The target was a bacterial carrier domain-containing protein.

Target sequence: MTEQEIRQILLDALENLFEIDVSQVSGSTHLYEDLEIDSIDAIDLIDHIKRQTGHKLQAEDFRAVRTIDDVVAAVLNKAEQV

Starting nanobody, numbered sequentially rather than by an antibody scheme: ELQLVESGGGLVQAGGSLTVSCAASGFIFSALIVGWSRQAPGKERELVAMIGIDGNTRYADTVEGRFTISRDNAKNTLYLQMNSLKPEDTAMYYCVAWDPPGPGWPFDFTEYWGQGTQVTVSG

Predicted starting complex, target first:
């Protein structure tokens, strides 16, 4: 799974789960400060990504995540452990 | 000490209904996000329902329309009403609590799990 595929999964999730306008979203966009993702949104997003990319991811893999790029990097790191 | 204790599981016929409960102790329950995860034999855990601090709910597609999550903050209790049960709903059902951070980072929550209550749907 490529970085771009993971990024697209994340952008689709933001739009479909949270109705966020992703046209202004970049890799440096902050999930909390810019997109106002709260804790229930975070739990839902993590679960969605796990199901779309495989079930290897755990909540602790996202504790250092701040931006879109951080999510993509965390997911990519776990995907490469296959 | 922090505890989540599930109850109400059992054997039920397909098409039937069952309510499972989760008693929380040692928490400020009204400040938790709470929910239910299930694991069928040989399968990975699946988050089936969540209810937030404000009472907003989220459901997995596999249970939407059939399951209802609710909370009673006065009793520190979480409920899952399961209707129209199917054999594929057979699983260990776990109460899960997410203690979100204070102001700041939403992904830095603490996750707590109960021991589970078995739901078996026959027929």
């Amino acid at each position: 799974m490529t970085e771009q595929e993971i990024r697209q999964i994340l952008l689709d999730a933001l739009e479909n789960l949270f109705e966020i306008d992703v046209s202004q979203v970049s890799g440096s966009t902050h999930l909390y400060e810019d997109l106002e993702i709260d804790s229930i949104d975070a739990i839902d997003l993590i679960d969605h990504i796990k199901r779309q990319t495989g079930h290897k991811l755990q909540a602790e893999d996202f504790r250092a995540v701040r931006t879109i790029d951080d999510v993509v990097a965390a997911v990519l790191n776990k995907a490469e452990q296959v | 000490e922090l505890q989540l204790v599930e109850s109400g599981g059992g054997l039920v016929q397909a098409g039937g209904s069952l309510t499972v409960s989760c008693a929380a102790s040692g928490f400020i329950f009204s400040a938790l996000i709470v929910g239910w995860s299930r694991q069928a034999p040989g399968k990975e855990r699946e988050l089936v329902a969540m209810i937030g601090i404000d009472g907003n709910t989220r459901y997995a597609d596999t249970v939407e329309g059939r399951f209802t999550i609710s909370r009673d903050n006065a009793k520190n209790t979480l409920y899952l009403q399961m209707n129209s049960l199917k054999p594929e709903d057979t699983a260990m059902y776990y109460c899960v609590a997410w203690d979100p951070p204070g102001p700041g980072w939403p992904f830095d929550f603490t996750e707590y799990w109960g021991q589970g209550t078995q739901v078996t749907v026959s027929g």

Every structure and binding outcome described here came from computation, not experiment.

## Candidate 1: I33L and W98M

The binder's Ile33, in CDR1, lay against target Ser39, Ile40 and Ile43, and its Trp98, in CDR3, also met Ile43. The modeled complex suggested that I33L with W98M loosened binding relative to the parent, meaning the best design so far. No reliable pose emerged, so the cause was uncertain, although both replacements remained hydrophobic. The starting design was kept.

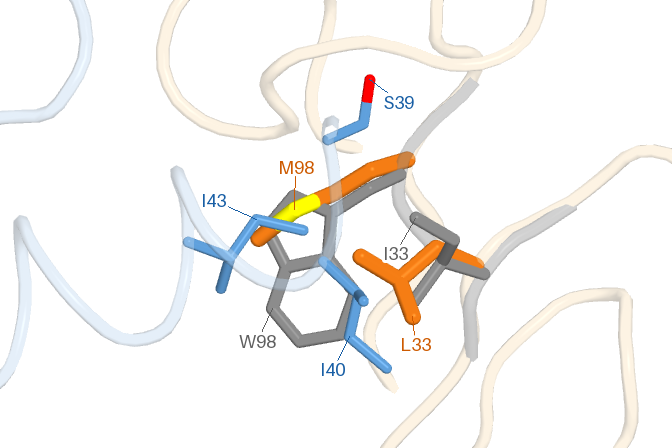
I33L and W98M are overlaid on the parent's pose, with old side chains in gray, new ones in orange, and target Ser39, Ile40 and Ile43 in blue. Dashes in these pictures mark polar contacts in a single prediction; the discussion ignores those that don't recur across predictions.

## Candidate 2: W98M and P106H

W98M was next paired with P106H. In CDR3, Pro106 rested on target Tyr32, Asp38 and Ser39, and its backbone hydrogen-bonded to Ser39. The pair seemed to diminish predicted affinity and was dropped. The variant could not be placed with confidence; losing either tryptophan's bulk or proline's rigidity may have mattered.

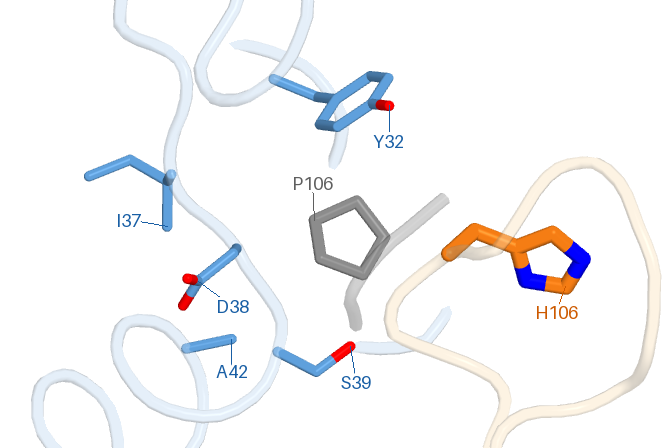
P106H is overlaid on the parent's pose beside target Tyr32, Asp38 and Ser39.

## Candidate 3: G52N and F107H

Gly52, in CDR2, only grazed target Ile40, whereas Phe107, in CDR3, sat among target Leu31, Ile37, Ala42, Ile46 and Phe62. In the G52N and F107H variant, the computed interaction was weakened. Its pose was uncertain, but polar histidine plausibly suited that hydrophobic patch poorly. A cost from Asn52 could not be excluded, and neither change was kept.

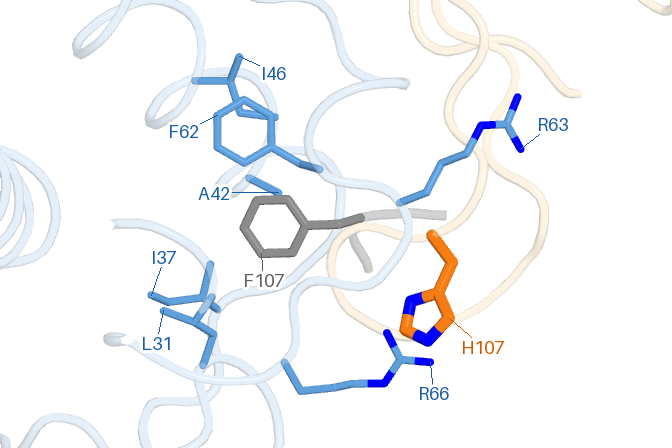
F107H is shown with target Leu31, Ile37, Ala42, Ile46 and Phe62.

## Candidate 4: F107I and F109Y

Beside the patch occupied by the binder's Phe107, its Phe109 covered target Ile43, Ile46 and Ala59. There was reason to expect that F107I with F109Y made binding weaker, so the parent stood. No dependable structure resulted. Isoleucine may have filled less space, or tyrosine's hydroxyl may have been unwelcome on a nonpolar surface.

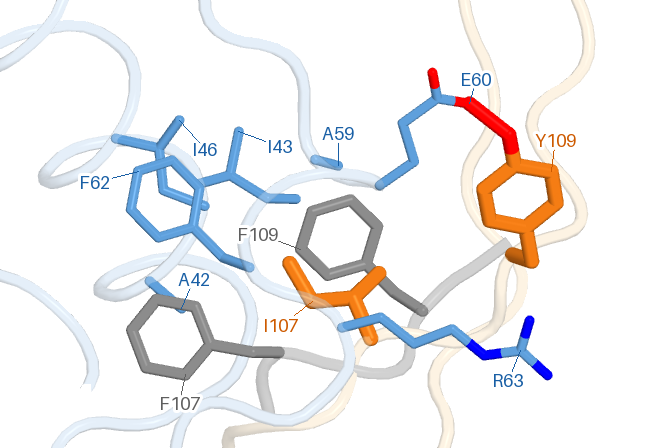
F107I and F109Y are shown with target Ile43, Ile46, Ala59 and Phe62.

## Candidate 5: R58E and P101A

Arg58, in CDR2, leaned on target Ile40 and formed salt bridges with Asp41 and Asp44, while Pro101, in CDR3, brushed target Ser39. The binder bearing R58E and P101A was predicted to stick about as well as the parent, which was retained.

Glu58 still met Ile40 but brought negative charge close to the aspartates, and Ala101 had no lasting contact. Tolerance of this charge reversal suggested that the salt bridges contributed little, as often happens when water competes for charged groups.

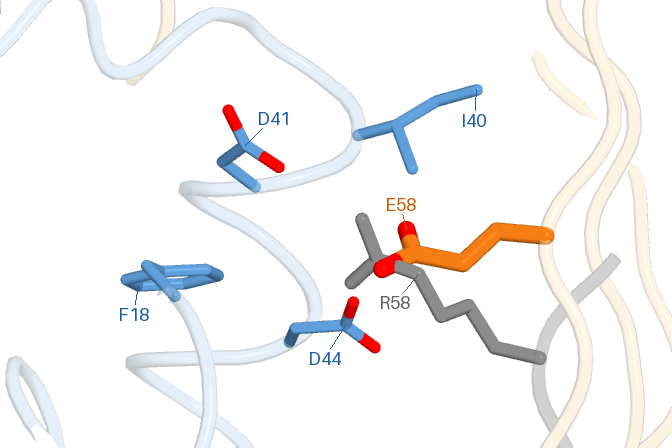
R58E is shown with target Ile40, Asp41 and Asp44.

## Candidate 6: R58N

This change replaced only the binder's Arg58, the partner of target Ile40, Asp41 and Asp44. In the model, the R58N variant looked like neither a better nor a worse binder, and it was not adopted.

Asn58 hydrogen-bonded to Asp44, and elsewhere the binder's Trp105 lost its packing against target Val65. The result supported the inference that position 58 did not need a positive charge.

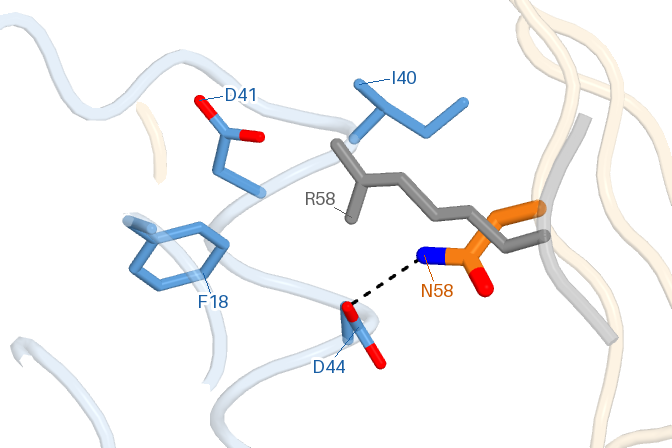
R58N is shown with target Ile40, Asp41 and Asp44.

## Candidate 7: P106N and F109N

Asparagine replaced both the binder's Pro106, which touched target Tyr32, Asp38 and Ser39, and its Phe109, which touched Ile43, Ile46 and Ala59. Modeling suggested that P106N with F109N loosened binding, and both were discarded. With no trustworthy pose, a more flexible loop and lost hydrophobic packing remained only possible explanations.

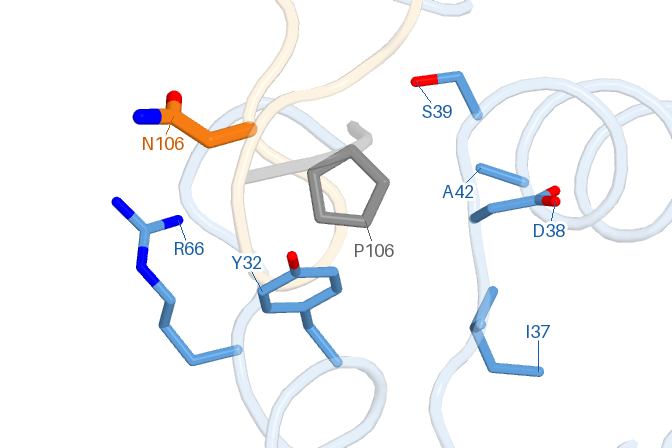
P106N is overlaid on the parent's pose near target Tyr32, Asp38 and Ser39.

## Candidate 8: W105N

Trp105, in CDR3, spread across target Leu31, Tyr32, Val65 and Arg66 and hydrogen-bonded to the backbone of Arg63 and Val65. W105N seemed to enhance predicted affinity, and this variant became the parent.

Asn105 kept the bond to the Arg63 backbone, lay against Arg66 and also hydrogen-bonded to it. A compact amide probably suited this arginine-lined edge better than a bulky ring, even though it touched less of the target.

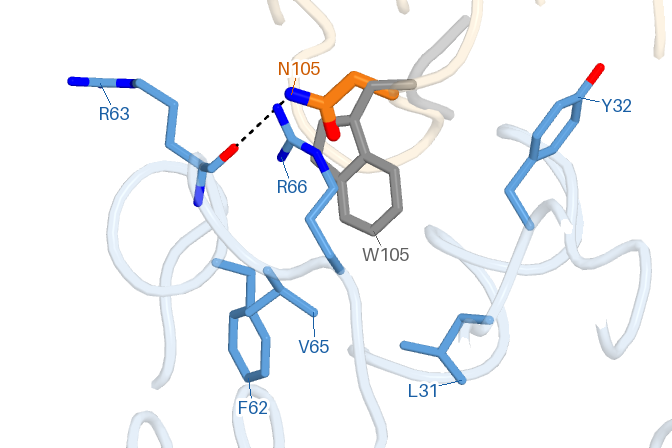
W105N is shown with target Tyr32, Arg63, Val65 and Arg66.

## Candidate 9: R58Y and W98P

The binder's Arg58 paired with target Asp41 and Asp44 beside Ile40, and its Trp98 rested on Ile43. In the R58Y and W98P variant, the modeled interaction was greatly weakened, and the parent stayed.

No convincing pose was found. Because position 58 had tolerated other residues, suspicion fell on Pro98, which removed a large ring and constrained the backbone, but Tyr58 was never tested alone.

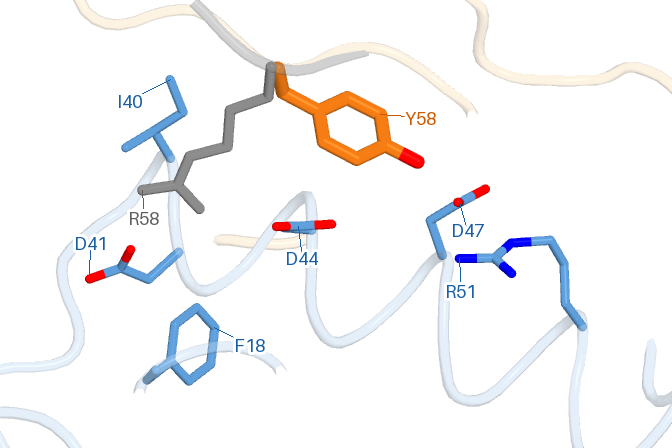
R58Y is overlaid on the parent's pose near target Ile40, Asp41 and Asp44.

## Candidate 10: P100Y

Pro100, in CDR3, made only glancing contact with target Ser39. There was reason to expect that P100Y made binding neither stronger nor weaker, so proline remained.

Tyr100 pressed against Ser39 and hydrogen-bonded to its backbone, and the binder's Phe109 gained a backbone bond to target Arg63. However, its Met50 lost contact with target Ile40, and its Pro106 lost the bond to Ser39. The gains and losses may have canceled.

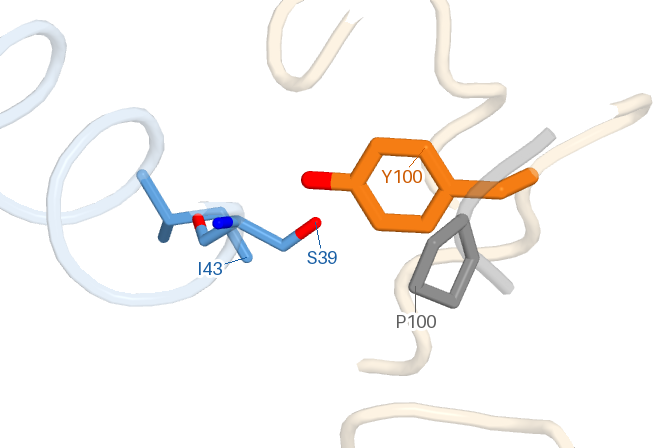
P100Y is shown with target Ser39 and Ile43.

## Candidate 11: I33V and W98V

Valine replaced the binder's Ile33, which touched target Ser39, Ile40 and Ile43, and its Trp98, which shared Ile43. The binder bearing I33V and W98V was predicted to stick far worse than the parent and was set aside. Its placement was unresolved, but shrinking both side chains may have left Ile43 poorly covered.

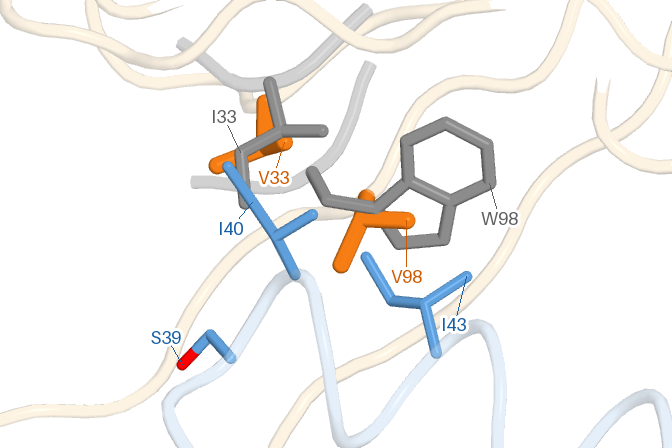
I33V and W98V are shown with target Ser39, Ile40 and Ile43.

## Candidate 12: P101R and G104R

In this parent's CDR3, Pro101 had no persistent target contact, and Gly104 skimmed target Tyr32 and Glu33. The P101R and G104R variant looked like a better binder in the model and became the parent.

Arg101 found no stable partner, and Arg104 only brushed target Tyr32, Glu33 and Arg66. The binder's Phe107 and Phe109 lost contact with target Ile37 and Ile46, respectively. These contacts did not explain the gain, although longer-range attraction to an acidic target was possible.

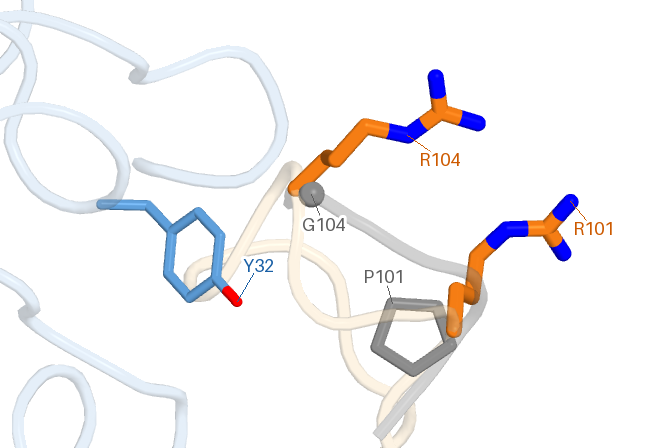
P101R and G104R are shown with target Tyr32.

## Candidate 13: G102S and T110S

Neither Gly102 nor Thr110, both in CDR3, touched the target consistently. The modeled complex suggested that G102S with T110S tightened binding, and both were carried forward.

The serines made no steady contacts either, but their neighbors shifted. The binder's Phe107 regained target Ile37, Pro106 traded its hydrogen bond to target Ser39 for packing, Pro103 left target Tyr32, and Arg101 approached the like-charged target Arg63. This mixture gave no clear explanation, though it hinted at an altered loop shape.

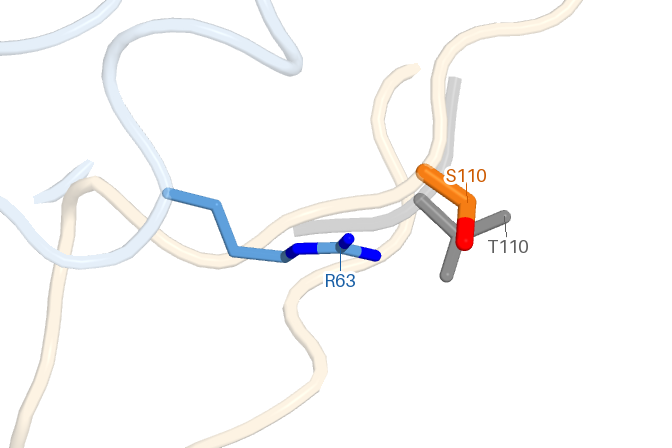
T110S is shown with target Arg63.

## Candidate 14: W98V

The binder's Trp98, which lay on target Ile43, was now changed alone. W98V seemed to diminish predicted affinity sharply and was rejected.

Val98 still reached Ile43, but packing was lost between binder Met50 and target Asp44, and between binder Phe107 and target Ile37. The binder's Pro106 reverted from packing to hydrogen bonding with target Ser39. Tryptophan's bulk probably supported the surrounding interface, consistent with every earlier candidate that replaced it.

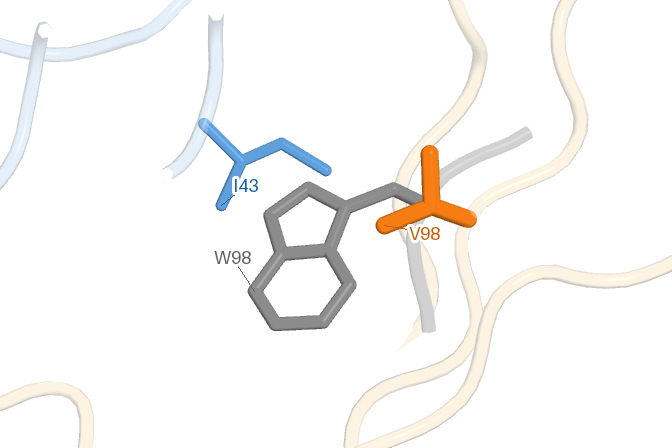
W98V is shown with target Ile43.

## Candidate 15: F107H

The binder's Phe107 now nestled among target Leu31, Ile37, Ala42, Leu45, Ile46, Phe62 and Val65. In the F107H variant, the computed interaction was greatly weakened, so phenylalanine stayed.

His107 instead lay against target Tyr32 and Arg63 and hydrogen-bonded to the backbone of Phe62, Arg63 and Val65. The binder's Asn105 also lost its packing against target Arg66. The new polar bonds apparently could not repay the cost of vacating the hydrophobic pocket.

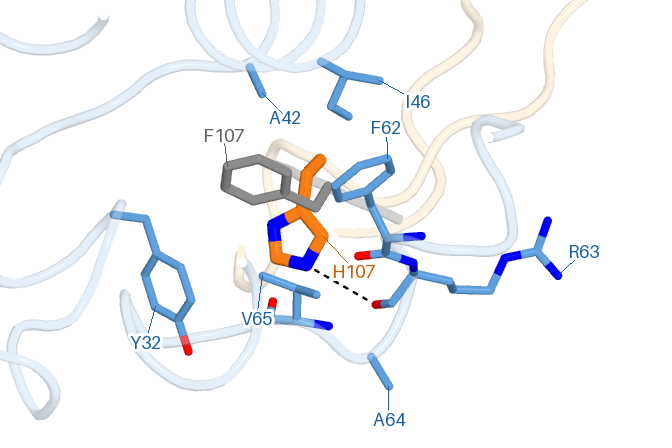
F107H is shown with target Tyr32, Ile46, Phe62, Arg63 and Val65.

## Candidate 16: D108N and F109L

In CDR3, Asp108 rested against target Arg63, and Phe109 spanned target Ile43, Ile46 and Ala59. There was reason to expect that D108N with F109L made binding weaker, and the parent was kept.

Asn108 still met Arg63, but Leu109 reached only Ile43. The binder's Pro106 regained its bond to target Ser39, and its Arg101 no longer sat near Arg63. Leucine's shorter reach was a plausible cause, though removing a negative charge beside Arg63 may also have contributed.

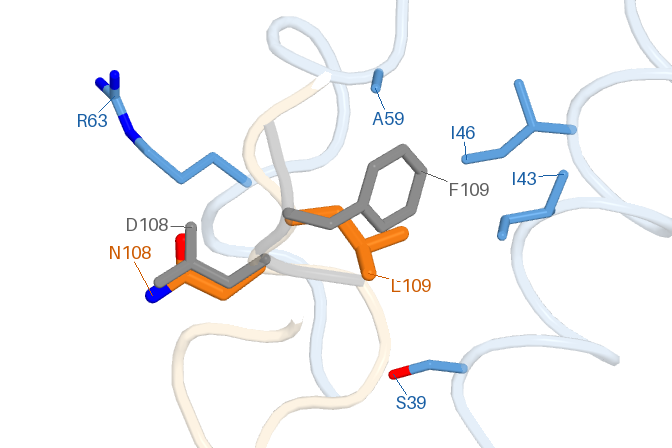
D108N and F109L are shown with target Ile43, Ile46, Ala59 and Arg63.

## Candidate 17: R101P and N105W

These changes restored two starting residues. The binder's Arg101 lay near target Arg63, while its Asn105 hydrogen-bonded to that residue's backbone and touched target Arg66. The binder bearing R101P and N105W was predicted to stick far worse than the parent and was discarded.

Pro101 made no lasting contact, and Trp105 touched Arg66 without the backbone bond. The binder's Pro106 and Phe107 lost their packing against target Ser39 and Ile37, respectively. This fitted the earlier preference for Asn105, although the two reversions could not be separated.

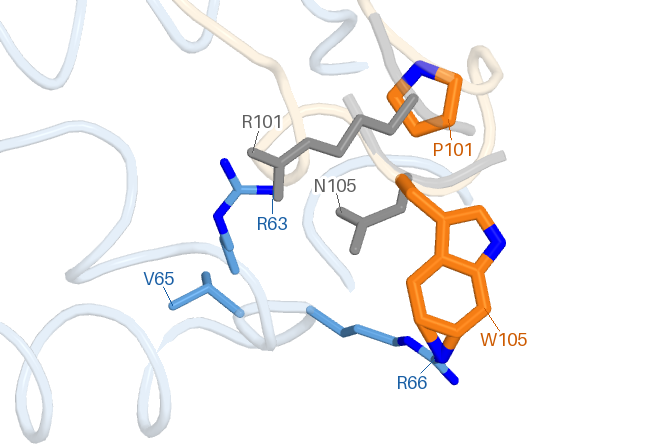
R101P and N105W are shown with target Arg63, Val65 and Arg66.

## The resulting design

Candidate 13 was the best overall, carrying P101R, G102S, G104R, W105N and T110S, all in CDR3. It was predicted to bind far better than the starting design, with moderate confidence in its modeled interface.

Final sequence: ELQLVESGGGLVQAGGSLTVSCAASGFIFSALIVGWSRQAPGKERELVAMIGIDGNTRYADTVEGRFTISRDNAKNTLYLQMNSLKPEDTAMYYCVAWDPRSPRNPFDFSEYWGQGTQVTVSG

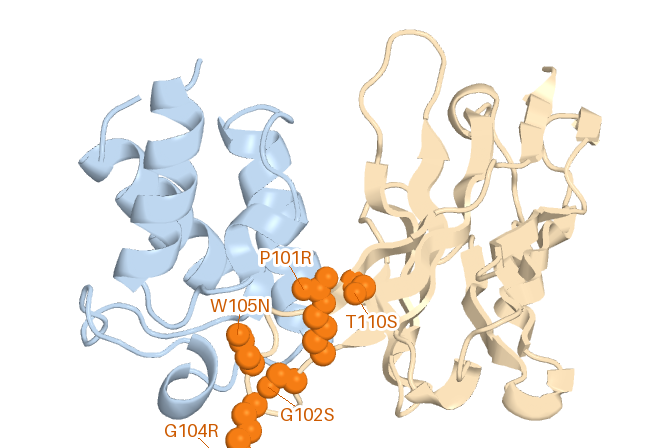
The whole final complex is shown with the target in pale blue, the binder in pale orange, and side chains that differ from the start as orange spheres.

## What the predictions favored

The predictions favored large aromatic side chains at the center of the binder's interface: Trp98 on target Ile43, Phe107 in the hydrophobic pocket and, less certainly, Phe109 across target Ile43, Ile46 and Ala59. The binder's Ile33 and Pro106 seemed worth keeping, though neither was changed alone. Its Met50 and framework residues Glu44 and Leu47 also made contacts but went untested.

Toward the edge, the models preferred a small hydrogen-bonding residue at binder position 105, facing target Arg63 and Arg66. Arginines at binder positions 101 and 104 and serines at 102 and 110 helped as pairs, for unclear reasons, while the salt bridges from position 58 appeared dispensable. The changes to avoid were shrinking Trp98, making Phe107 polar and returning tryptophan to position 105.